Interviewer: A tryptophan sits in a loop of our target, next to a stretch of beta strand. The protein is an autotransporter-associated beta strand repeat family protein from Burkholderiales, possibly a single domain of it.

The target sequence: MDASKGGFYAVDNWRNDISGAGKLTKQGSGALKLSGNNTWSGGAQLEAGTLEADSVSAFGAGDVYVSGGTLASNAPGALAIRGKYTQLANSTLELNVGSAQQETLAVAGKMTAAGGILHVKFQGGYKPAVGDTINIIAATSFKGKFDTISVHGFSATPLYSNTGLQLRIGV

The starting minibinder, 82 residues long: SVDFKSIDFRAIRDALRGGGAVKLEFPLPDGDTIVLDFRPDRVRVSLDGKTIEIPVSSPEEISDAMRERIEEAAERLERARQ

How do they meet?

Designer: Every structure and binding effect here is computed, with nothing measured. The binder's first strand pairs with target K23, T25 and Q27 through backbone hydrogen bonds, and its first helix rests against target L32.

Interviewer: Take D8N/A15L. Binder D8, in a loop, has no steady contact, while helix residue A15 leans on target L32. Does the pair favour binding?

Designer: It is predicted to disfavour it strongly, leaving no reliable pose. Either the lost charge or the added bulk could be responsible.

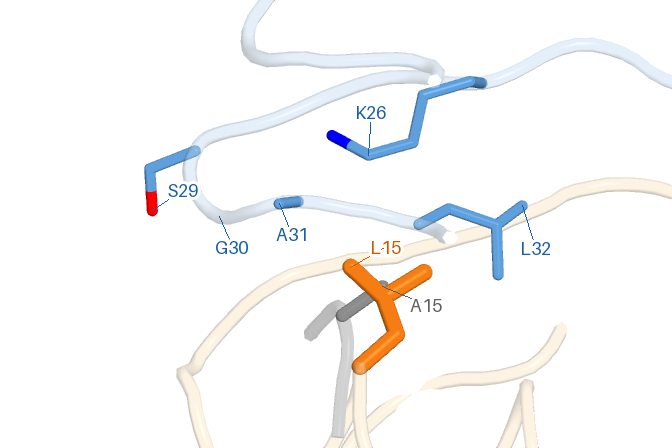
A15L near target K26, G30 and L32, with the old side chain gray, the new one orange and target residues blue. The close-ups each come from a single predicted structure, whose polar contacts are dashed; the description keeps to bonds found in a majority of the models.

Interviewer: In I7L/K23S, binder loop residue I7 has no lasting contact, and binder K23 pairs with and lies against target T25. Is the complex strengthened or weakened?

Designer: Greatly weakened in the model, with no dependable placement. Serine may be too short to cover T25.

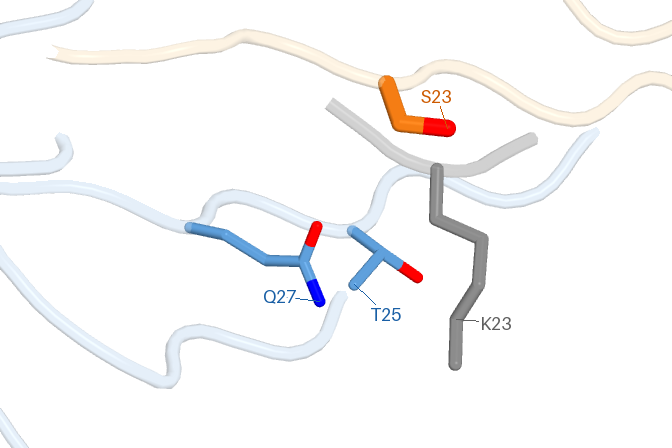
K23S near target T25 and Q27.

Interviewer: R10N/I12W changes the first helix, where R10 makes no steady contact and I12 grazes target L32. Does this variant bind more tightly?

Designer: No, predicted binding is weaker. The new tryptophan meets L32 and N10 stays uninvolved, but the binder shifts. Its A15 leaves L32, and its G18 and G20 lose backbone bonds to target G30 and S29. The large ring may displace more than it adds.

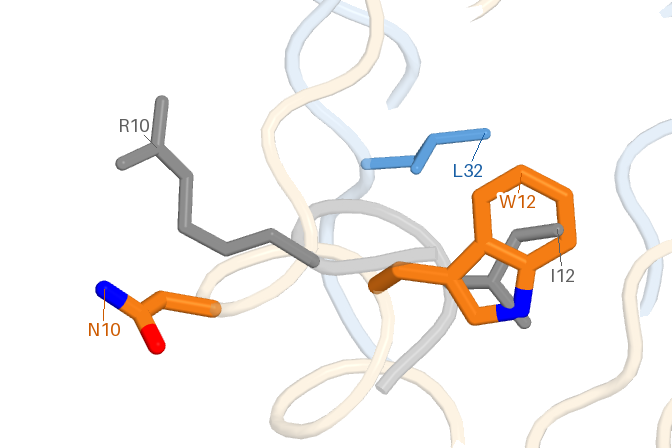
R10N/I12W near target L32.

Interviewer: I7R/E25L alters that loop isoleucine and binder E25, which pairs with and touches target K23. Would it bind differently?

Designer: Yes, far more weakly by prediction, with no clear pose. Glutamate plausibly suits a neighbouring lysine better than leucine does.

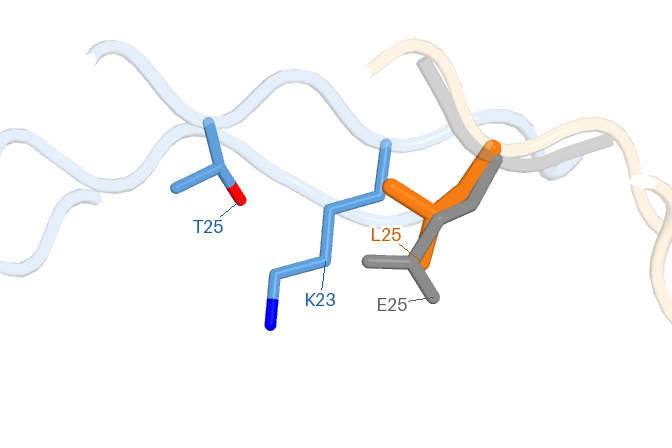
E25L near target K23 and T25.

Interviewer: G19N/G20S covers the entry to the binder's first strand. G19 brushes target G28 and S29, and G20 bonds to the S29 backbone. Does it reduce binding?

Designer: Yes, sharply in the prediction, and no convincing complex forms. This turn may need backbone angles that come easily only to glycine.

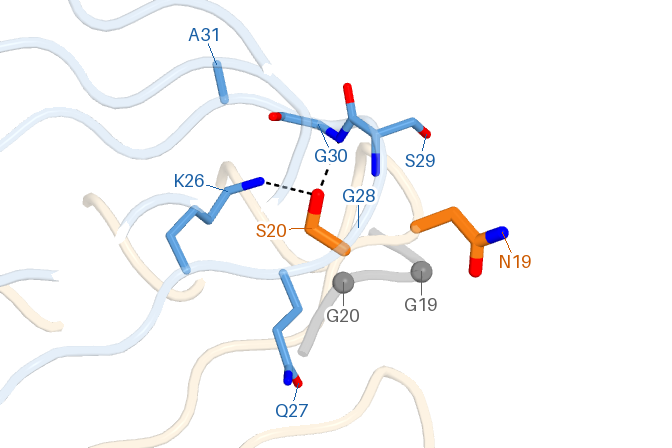
G19N/G20S near target G28, S29 and G30.

Interviewer: K23Q/D37E changes the binder lysine facing target T25, plus D37, which skims target Q27 from the second strand. Favourable or unfavourable?

Designer: Very unfavourable, as computed, with no settled pose. Glutamine keeps much of lysine's length, so charge may matter, though D37E clouds that reading.

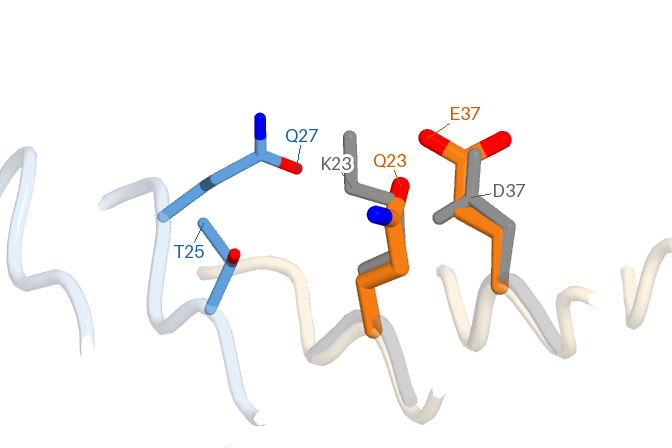
K23Q/D37E near target T25 and Q27.

Interviewer: In A21K/K23H, binder A21 pairs with and touches target Q27, and the lysine facing T25 changes again. Stronger or weaker?

Designer: The modelled complex is much weaker and its arrangement uncertain. A long side chain might crowd Q27, or histidine might replace lysine poorly.

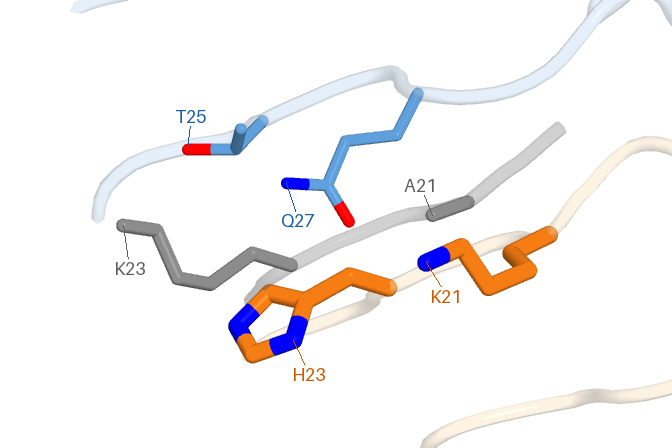
A21K/K23H near target T25 and Q27.

Interviewer: I7M/E25R changes the binder's loop isoleucine and its glutamate facing target K23. Is binding tighter than with the current lead?

Designer: No, it is expected to be far weaker, with no trustworthy pose. Arginine could repel the target's lysine, although leucine's variant fared badly without adding positive charge there.

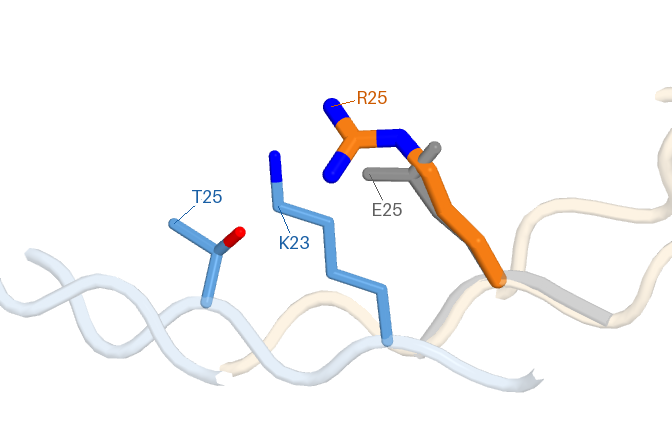
E25R near target K23 and T25.

Interviewer: A21P/D37N replaces two binder residues beside target Q27, one paired with it and one just grazing it. Any difference?

Designer: Predicted binding is much weaker, and the binder finds no definite position. Proline lacks the backbone amide hydrogen used in strand pairing, which is a likely cause.

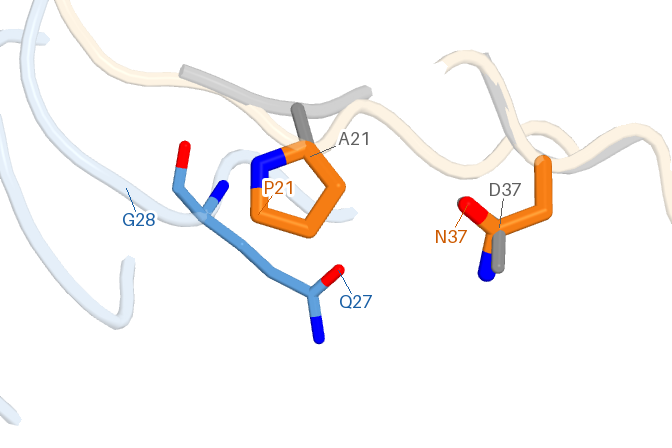
A21P/D37N near target Q27 and G28.

Interviewer: In K5E/A11L, binder loop residue K5 brushes target N16, and helix residue A11 brushes target L32 and K33. Does binding fall?

Designer: Yes, steeply in the model, with no credible pose. Such faint contacts don't explain it, though leucine might crowd the helix face.

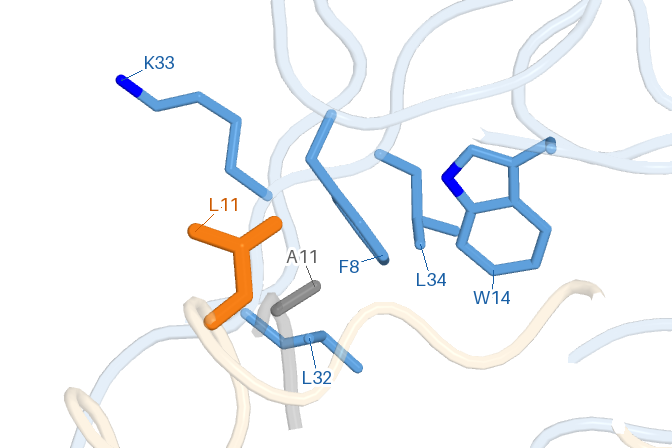
A11L near target W14, L32 and K33.

Interviewer: K5S/A15L revisits the binder lysine near target N16 and the alanine on target L32. Does it favour binding or disfavour it?

Designer: It favours it, by prediction, and becomes the current lead. S5 still only grazes N16, while L15 reaches target K26 and G30. The pose shifts, bringing binder V22 onto target L24 and costing binder G18 its bond to target G30. Leucine may fill space that alanine leaves open. It also appeared in the poor D8N variant, however, so its partner swap seems to matter.

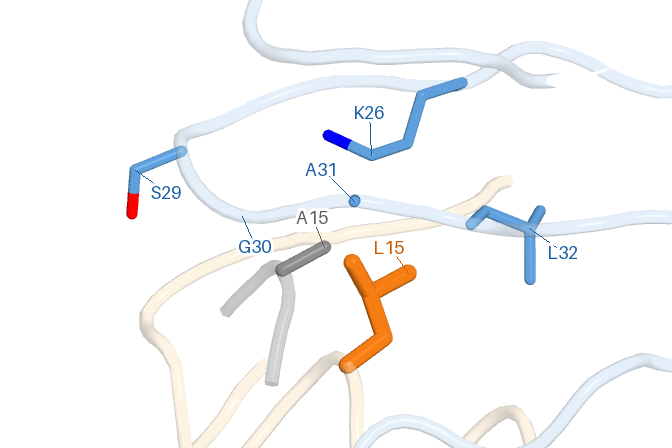
A15L near target K26, G30 and L32.

Interviewer: On that new lead comes D14A/G20S. Binder helix residue D14 bonds to the backbone of target D12, close to its like charge, and binder G20 pairs with target S29. Does the complex strengthen or weaken?

Designer: It weakens greatly in the prediction, with no reliable pose. Both variants carrying G20S fare badly, which casts suspicion on the serine.

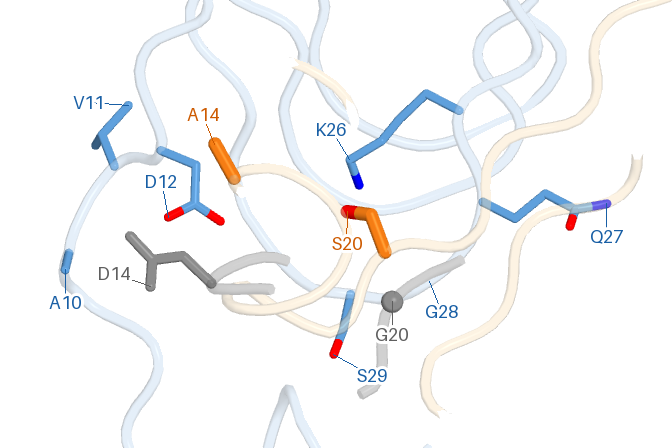
D14A/G20S near target D12 and S29.

Interviewer: F26Y/A74V changes the binder's first strand and second helix, at positions without steady target contacts. Does it bind more tightly?

Designer: Yes, in the model, and it becomes the current lead. Y26 just reaches target G22, V74 stays out of contact, and binder R17 now rests on target Y9. The swaps may adjust the binder's own packing, but the contacts hardly explain the gain.

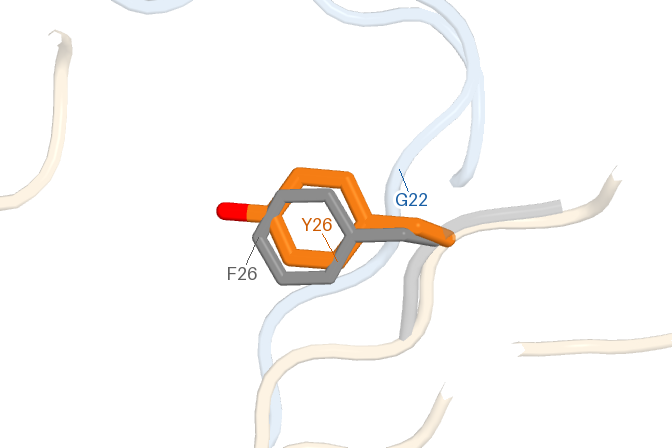
F26Y near target G22.

Interviewer: Now I7L/K23W. In this lead, binder I7 bonds through its backbone to target N16, and binder K23 still pairs with target T25. Would binding change?

Designer: Yes, it is predicted to be far weaker, with no clear placement. Tryptophan offers bulk but lacks lysine's flexibility and charge. Losing the branched isoleucine could also unsettle the loop.

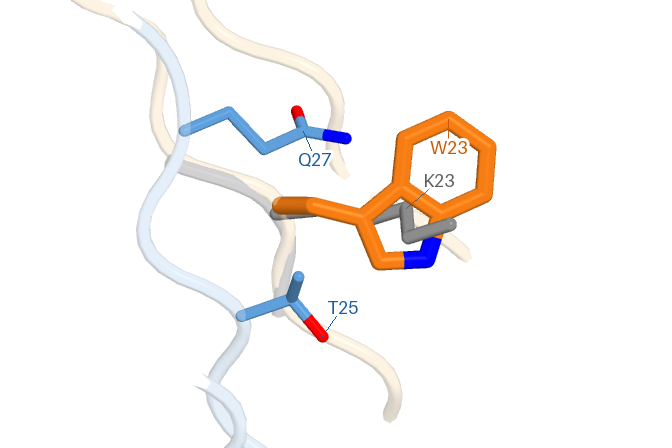
K23W near target T25 and Q27.

Interviewer: In R10K/A11G, binder R10 now forms a salt bridge with target D12, near the like-charged target R15, and binder A11 touches target W14. Is binding reduced?

Designer: Yes, heavily, as computed, and no firm pose remains. Lysine keeps the charge but not arginine's shape, while glycine removes the methyl against W14 and may loosen the helix.

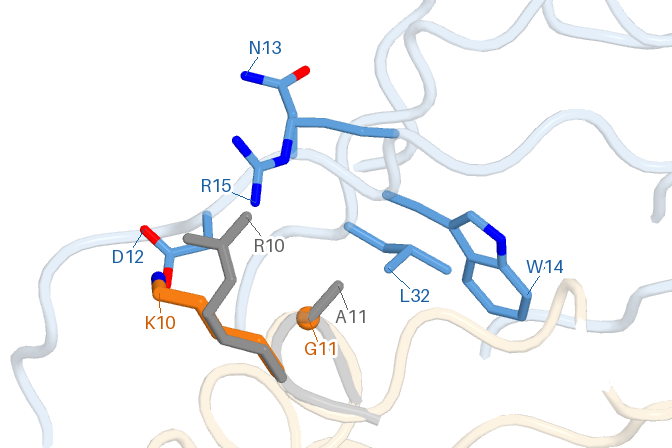
R10K/A11G near target D12, W14 and R15.

Interviewer: R17P/E25Y changes the binder arginine on target Y9 and the glutamate facing target K23. Does that favour binding?

Designer: The prediction strongly disfavours it, giving no dependable complex. Proline probably disturbs the helix, and tyrosine again removes the negative charge beside the target's lysine.

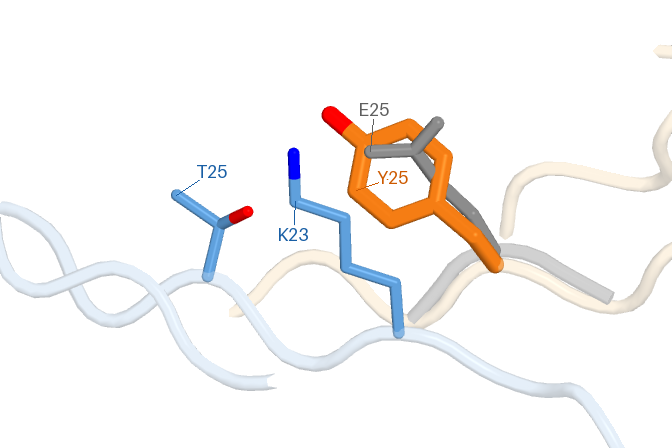
E25Y near target K23 and T25.

Interviewer: In D14A/A21S, binder D14 lies against the like-charged target D12, and binder A21 pairs with target Q27. Is the complex strengthened or weakened?

Designer: Neither, in the model, so the current lead stays. Binder A14 only skims target Y9 and D12, while S21 keeps the backbone pairing and adds a hydrogen bond to Q27. Lost contact may offset the relief from repulsion. Since D14A is tolerated here, G20S looks the likelier cause of the earlier loss.

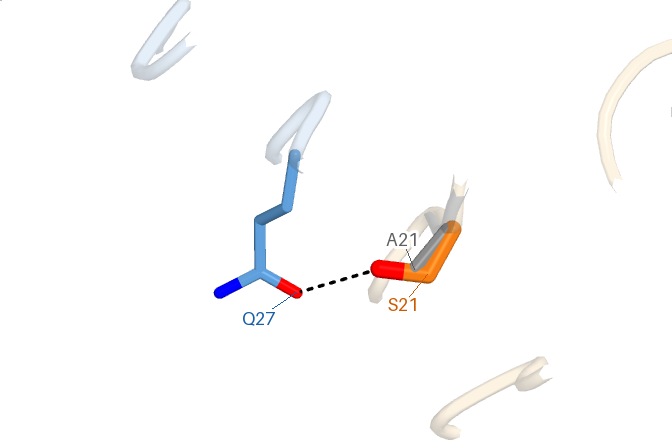
A21S near target Q27.

Interviewer: Which design comes out best overall?

Designer: The one carrying K5S/A15L/F26Y/A74V. Its interface is confidently modelled, and its predicted binding is far better than at the start.

Its sequence: SVDFSSIDFRAIRDLLRGGGAVKLEYPLPDGDTIVLDFRPDRVRVSLDGKTIEIPVSSPEEISDAMRERIEEAVERLERARQ

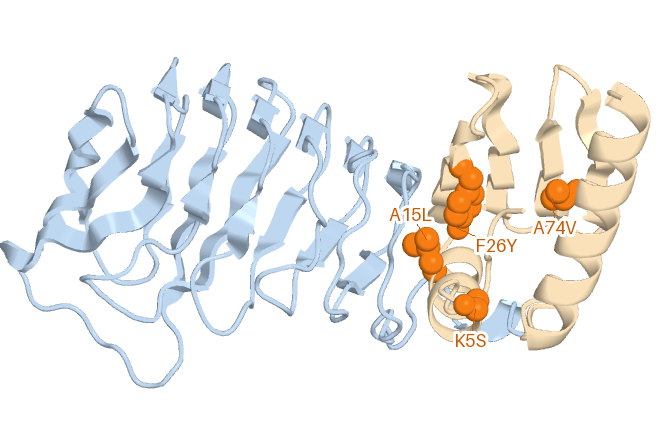
The final complex, with the target pale blue, the binder pale orange and the side chains that differ from the start as orange spheres.

Interviewer: What does this target want from a binder?

Designer: The predictions favour an unbroken paired strand, with binder G20, A21, K23 and E25 bonded to the backbones of target S29, Q27, T25 and K23 respectively. That seems to call for glycine at 20, a small alanine or serine at 21, lysine at 23 and glutamate at 25.

They also favour nonpolar cover. Binder V22 and L24 meet target L24, and binder L15 lies on target K26, G30 and L32. The target's loop tryptophan, W14, is surrounded by binder D8, A11, I12 and L24. Nearby, the backbones of binder S6 and I7 bond to target N16, binder R10 pairs with target D12, and binder R17 rests on target Y9.

The predictions argue against proline in the binder's paired strand or first helix, side chains at its glycine turn, tryptophan at 12, and replacing its I7, K23 or E25. Every swap came with a partner, so each of these preferences remains an inference.